The target is a DUF6968 domain-containing protein from the Vibrio harveyi group.

Target sequence: METYTICEAKYFVTIPVENSQASEVRKVIFRISQPVPYDLPRLQGIKMHVCIVNIEGLEAEKRLYGVSSLQALCLAIQHISIKLREFKASRFVFYSDSALTCPFDMLSTHFLEDFLDKS

Starting nanobody, numbered sequentially along its chain: DVQLVESGGGLVQAGGSLRVSCAASGRTSSINVMGWFRQAPGKEREFVAAIFLQVGITYYADSVKGRFTISRDSAKNTVYLQMNSLKPEDTAVYYCAAIATDILEYLDEAKSYDYWGQGTQVTVSS

All structures here were predicted, and each binding outcome was computed from them rather than measured.

The first trial made the nanobody edits S29Y+A100T. In CDR1, S29 had only grazed the target's helical I82 and E86, while A100 in CDR3 brushed target K62. Predicted binding improved, making this the current lead. Y29 rested against I82 and hydrogen-bonded to E86, and T100 formed a backbone hydrogen bond to K62. Tyrosine's longer reach plausibly helped, though either edit could have contributed.

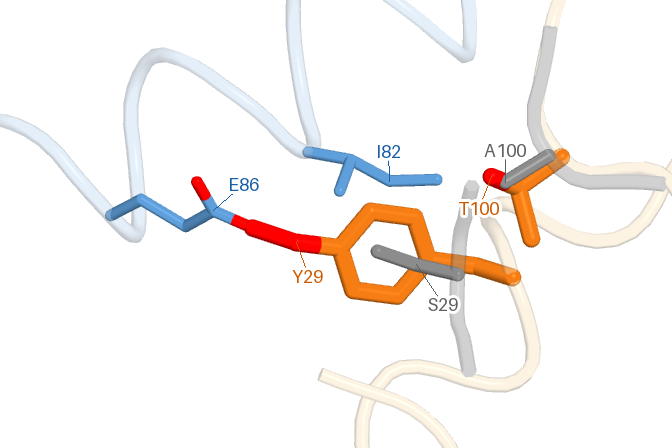
S29Y+A100T near target I82 and E86, with old side chains gray, new ones orange and target residues blue. Each close-up shows one of several predicted models, with close polar atoms joined by dashes; the text counts only contacts that most of the models share.

Next came I57S+D102S. I57 in CDR2 had lain against the target's L43, I46, M48 and V67, while D102 in CDR3 had a salt bridge to target R63 and backbone hydrogen bonds to R63 and Y65. The modelled interaction got weaker. The variant could not be placed reliably, perhaps because serine offered neither the hydrophobic bulk nor the polar reach.

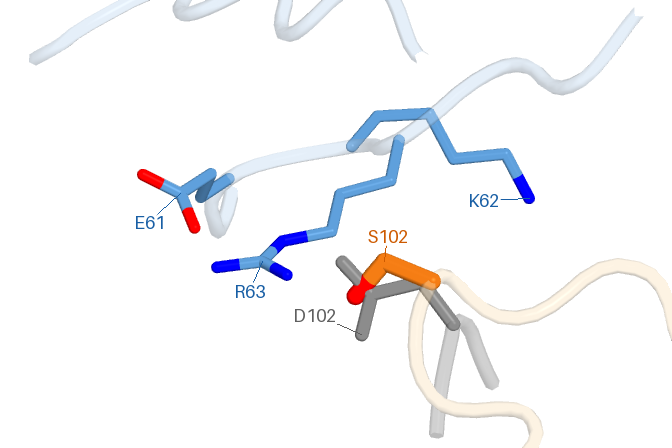
D102S beside target E61, K62 and R63.

Q54H+Y59Q changed CDR2, where Q54 skimmed target Q71 and L75, and Y59 leaned on target R42 and L43. The pair was predicted to be deleterious. Its binding geometry was uncertain, so a cost from losing the aromatic ring is only a guess.

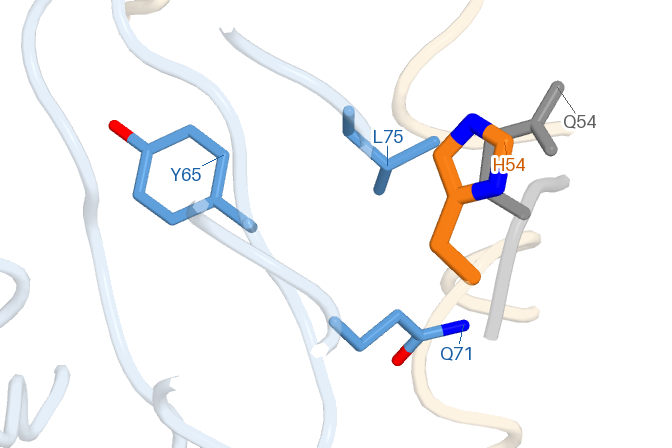
Q54H with target Y65, Q71 and L75.

D102N+L104I edited CDR3, where D102 held target R63 and L104 touched target Y65. The modelled interaction became much stronger, and this variant took over as the current lead. N102 gave up the salt bridge but hydrogen-bonded to the backbone of E61 as well as R63, while I104 reached Y38, L40 and Y65. An amide can donate hydrogen bonds that a carboxylate cannot, and the differently branched isoleucine may have fitted better. Neither edit was tested alone.

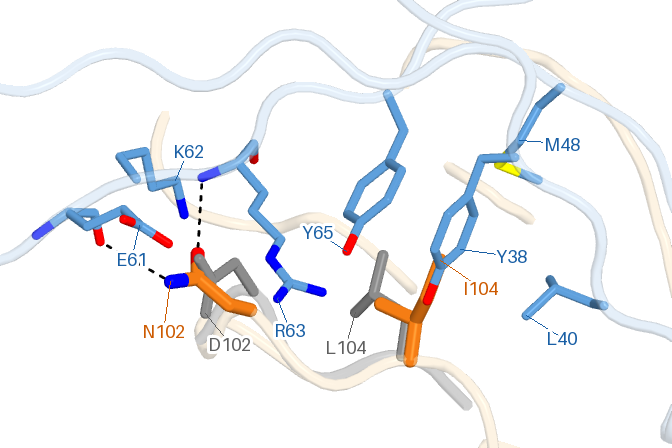
D102N+L104I among target Y38, L40, M48, E61, K62, R63 and Y65.

In S30L+D108L, the outgoing S30 had a backbone hydrogen bond to target K62, and D108 a salt bridge to target R42. Predicted binding was essentially unchanged, so the current lead stayed. L30 kept the backbone bond, while L108 made no lasting contact. The salt bridge appeared dispensable, at least in this pairing.

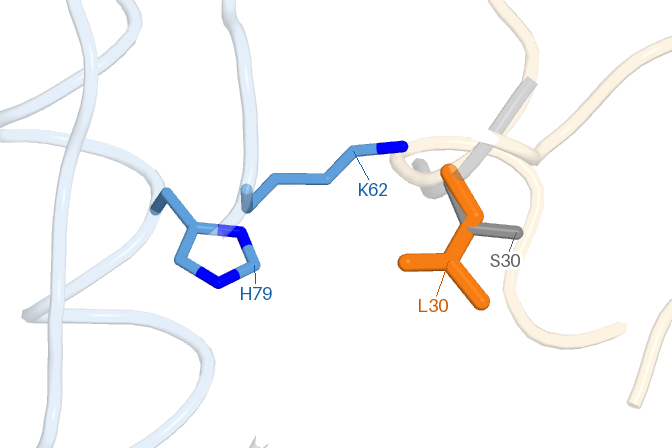
S30L near target K62 and H79.

Y29L+D108N replaced the tyrosine on target I82 and E86 and the aspartate paired with target R42. Predicted binding was sharply reduced. L29 still met I82 but lost E86, and N108 hardly reached R42. Since the salt bridge had seemed expendable, losing tyrosine's ring and hydroxyl was the likelier cause.

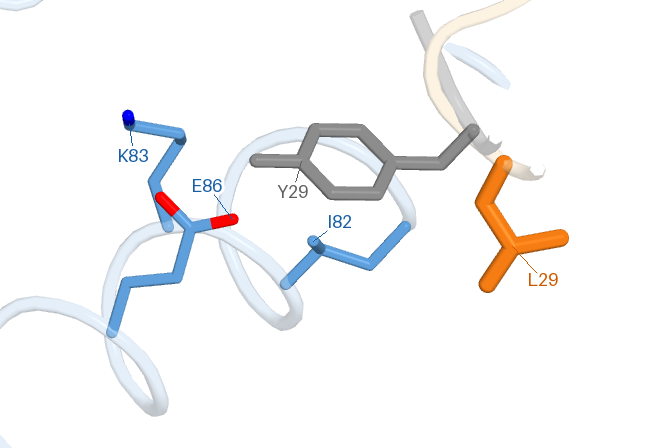
Y29L facing target I82, K83 and E86.

The next trial was V55I+E105I. V55 sat against the target's Y65, G66 and V67, while E105 touched target L40 and hydrogen-bonded to Y38 and, through backbone, R42. The modelled interaction got much weaker. No dependable arrangement emerged, leaving crowding at 55 and lost polarity at 105 as possible explanations.

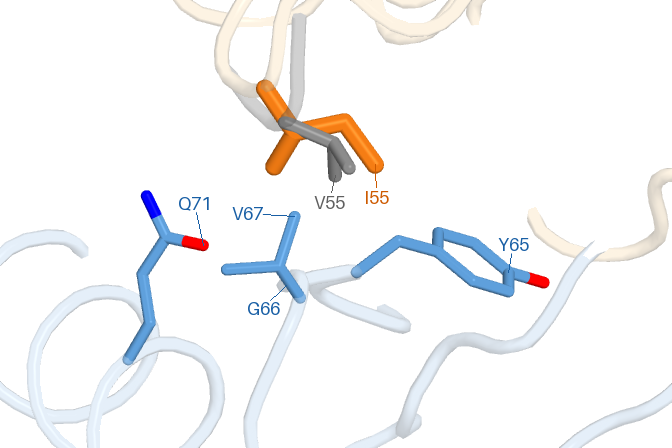
V55I beside target Y65, G66, V67 and Q71.

F52W+D108Y put larger aromatics where F52 met the target's hydrophobic L40, I46 and M48 and where D108 met target R42. This was predicted to be strongly deleterious. The complex was too uncertain to read, though tryptophan may have overfilled a space that suited phenylalanine.

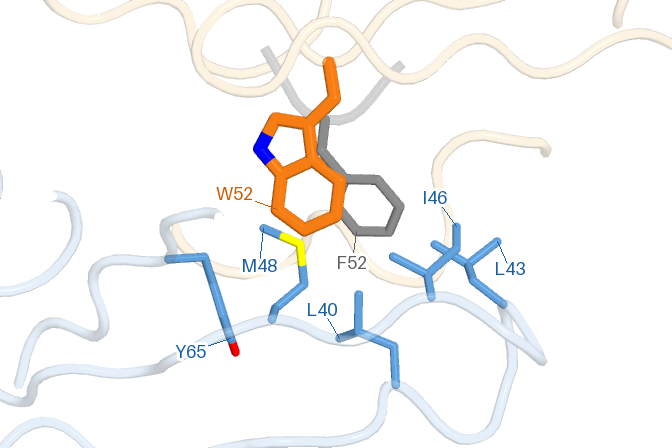
F52W among target L40, L43, I46, M48 and Y65.

Y29H+I104F altered the contact with the target helix at I82 and E86, along with the isoleucine nestled against target Y38, L40 and Y65. Predicted binding fell steeply. The model found no convincing placement; histidine may have been too short, or phenylalanine too bulky.

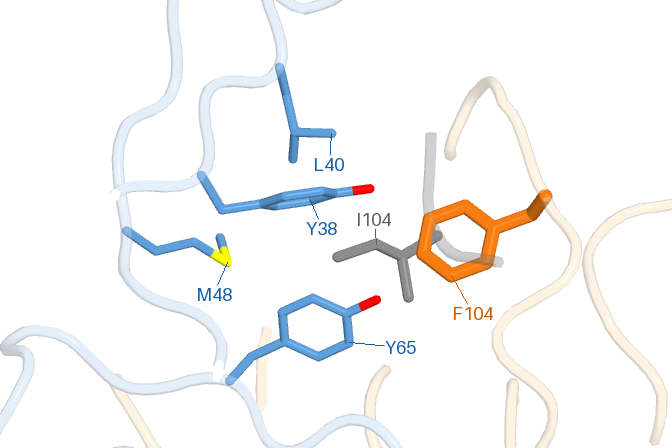
I104F, laid onto the earlier design's pose, with target Y38, L40, M48 and Y65.

Q54N+Y59F made conservative swaps. Q54 had a backbone hydrogen bond to target Q71 and touched L75, while Y59 covered target L43 and I46. The modelled interaction weakened. Both replacements kept those contacts, and although the binder's F52 slipped off I46, the contacts did not clearly explain the decline.

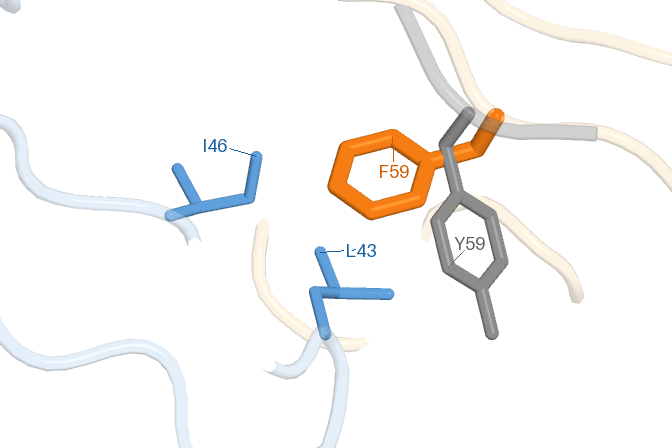
Y59F against target L43 and I46.

With N102L+Y106S, the edits fell on the asparagine bonded to the target backbone at E61, R63 and Y65, and a tyrosine lying against target R42. Predicted binding was greatly reduced. The pose was unresolved, but leucine's side chain cannot form hydrogen bonds, and serine would offer R42 little surface.

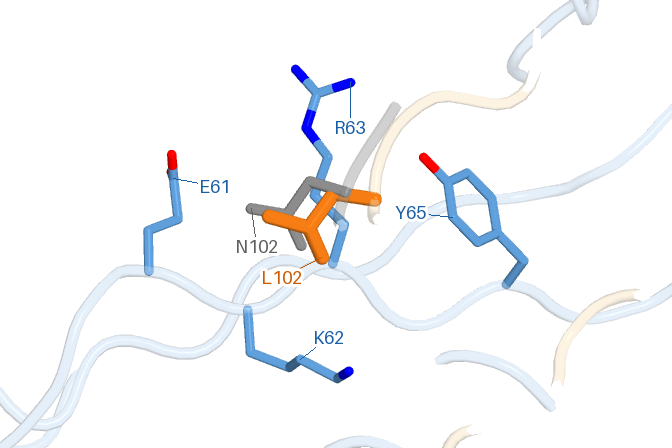
N102L near target E61, K62, R63 and Y65.

N32D+V55L changed two residues that flanked target Y65, with V55 also touching G66 and V67. The combination was predicted to be highly deleterious. D32 gained a salt bridge to target K62 but left Y65, L55 traded V67 for M48, and the binder's Q54 lost Q71 and L75. As with isoleucine, a larger residue at 55 may have disturbed a close fit.

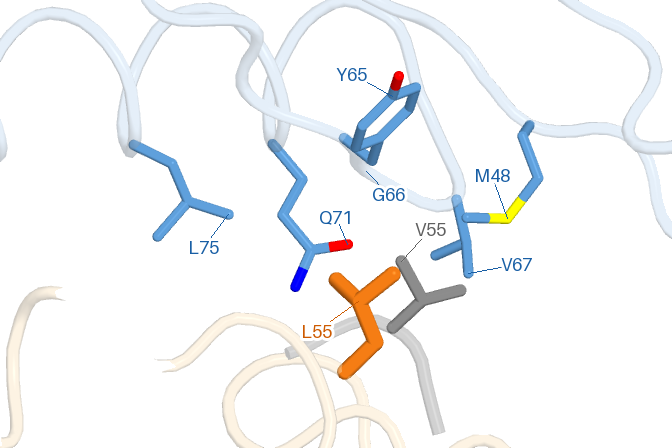
V55L with target M48, Y65, G66, V67, Q71 and L75.

N32Q+D108I lengthened the amide beside target Y65 and removed the charge facing target R42. The modelled interaction became far weaker. Q32 kept Y65 and added a hydrogen bond to the R63 backbone, while I108 just skimmed L43. The binder's I104 lost Y38 and E105 lost its bond to R42, suggesting that CDR3 had shifted unfavorably.

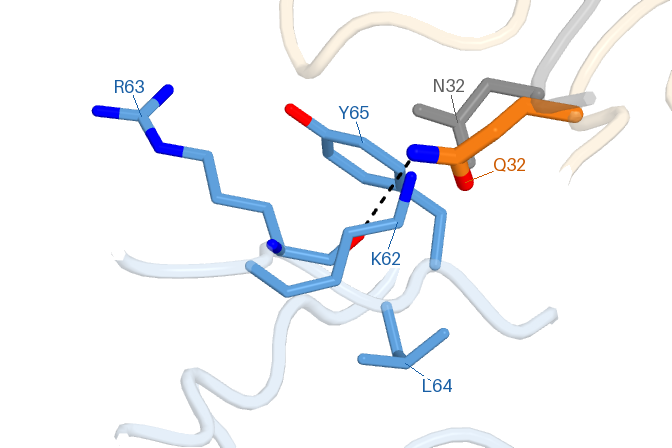
N32Q alongside target K62, R63, L64 and Y65.

Y29F+F52V took away the hydroxyl bonded to target E86 and the ring lying on target L40, I46 and M48. Predicted binding dropped a long way. F29 still touched I82 and E86 without the hydrogen bond, and V52 had no persistent contact. Valine was probably too small for the patch, though the missing hydroxyl may also have mattered.

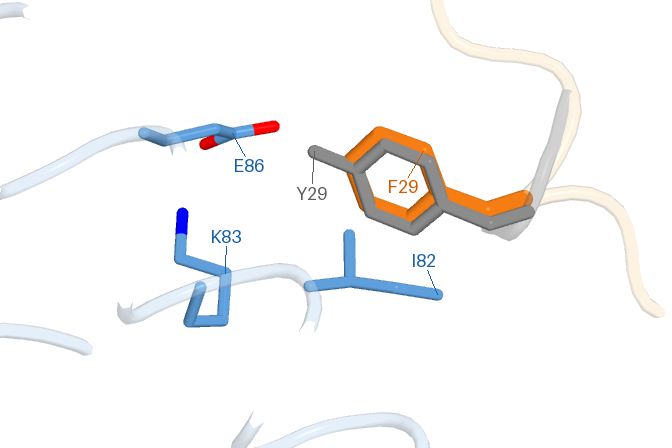
Y29F next to target I82, K83 and E86.

In S30G+I57D, S30 had been backbone-bonded to target K62, and I57 had rested on target I46. The result was a much weaker modelled interaction. No trustworthy pose was obtained. A charge would be poorly suited to that hydrophobic surface, and glycine may have loosened CDR1.

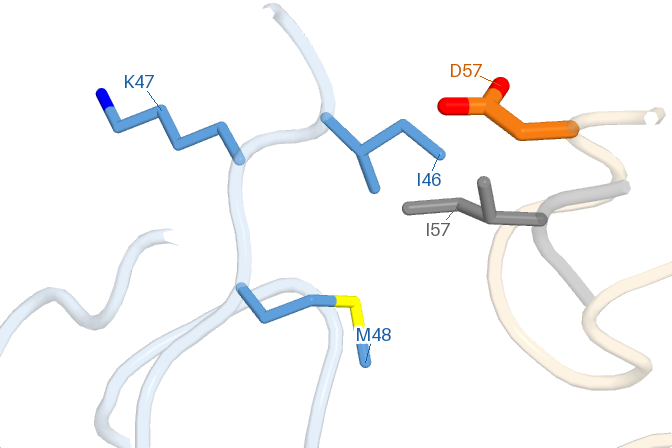
I57D near target I46, K47 and M48.

N102D+E105D restored the original aspartate against the target's E61–Y65 stretch and shortened the glutamate touching target Y38, L40 and R42. Predicted binding was heavily reduced. D102 formed a salt bridge with K62 but lost the E61 backbone bond, while D105 kept Y38 and moved from L40 and R42 to P41. This fitted a preference for an amide at 102, although the shorter acid at 105 could equally have been responsible.

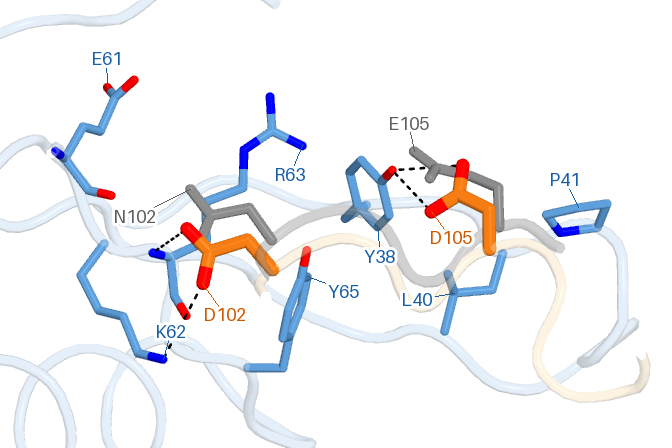
N102D+E105D amid target Y38, L40, P41, E61, K62, R63 and Y65.

S30L+L53W revisited the serine backbone-bonded to target K62 and changed a CDR2 leucine with no consistent target contact. The pair was predicted to be beneficial and became the current lead. L30 kept the backbone bond and W53 made no stable contact, but the binder's Y29 now also touched target H79 and K83, while its E109 lost a salt bridge to R42. The effect may have been indirect, settling CDR1 against the helix.

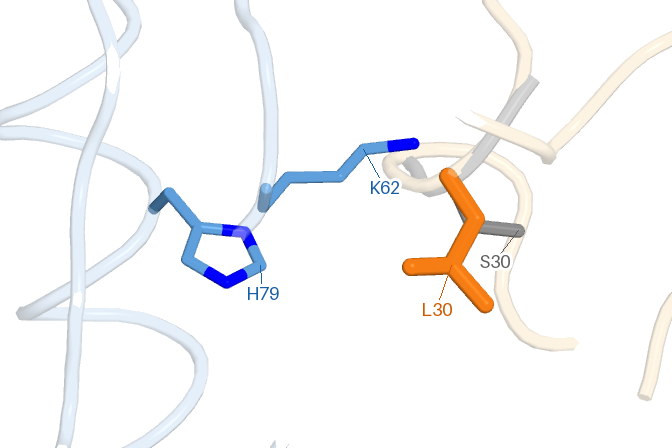
S30L with target K62 and H79.

Q54I+D108W replaced the glutamine at target Q71 and L75 and the aspartate at target R42. The modelled interaction weakened substantially. I54 kept L75 but lost the Q71 bond, and W108 lay against R42 without a salt bridge. The binder's F52, V55 and E105 also lost contacts, hinting at a wider disturbance.

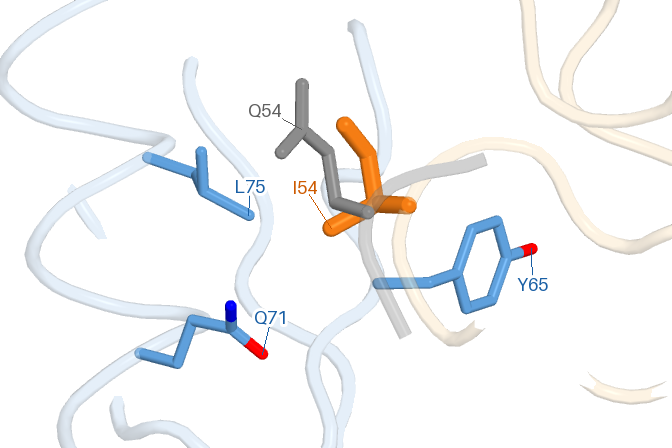
Q54I beside target Y65, Q71 and L75.

The best design overall combined S29Y+A100T, D102N+L104I and S30L+L53W, with a confidently modelled interface and much stronger predicted binding than the start.

Final sequence: DVQLVESGGGLVQAGGSLRVSCAASGRTYLINVMGWFRQAPGKEREFVAAIFWQVGITYYADSVKGRFTISRDSAKNTVYLQMNSLKPEDTAVYYCAAITTNIIEYLDEAKSYDYWGQGTQVTVSS

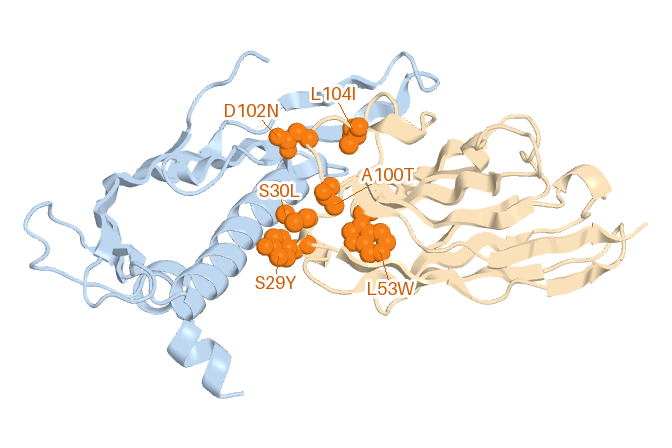
The final complex, with the target pale blue, the binder pale orange and side chains that differ from the start as orange spheres.

Because edits came in pairs, the lessons for single positions are inferences. The predictions favor tyrosine at binder position 29, covering the target helix from H79 to E86 and hydrogen-bonding to E86. They favor asparagine at 102 to pair with the target backbone at E61 and R63, supported by T100 and L30 at K62. The target's hydrophobic face calls for closely sized binder side chains: F52 on L40, I46 and M48, V55 on Y65 to V67, I57 on I46, and I104 on Y38, L40 and Y65. The binder's N32, Q54, Y59, E105 and Y106 are best kept, and W53 may help indirectly.

The predictions argue against enlarging binder positions 52, 55 or 104, shrinking 52, or making 57 polar. They also discourage chasing salt bridges: new ones to target K62 came with much weaker predicted binding, while the largest modelled gain came as one to R63 was given up.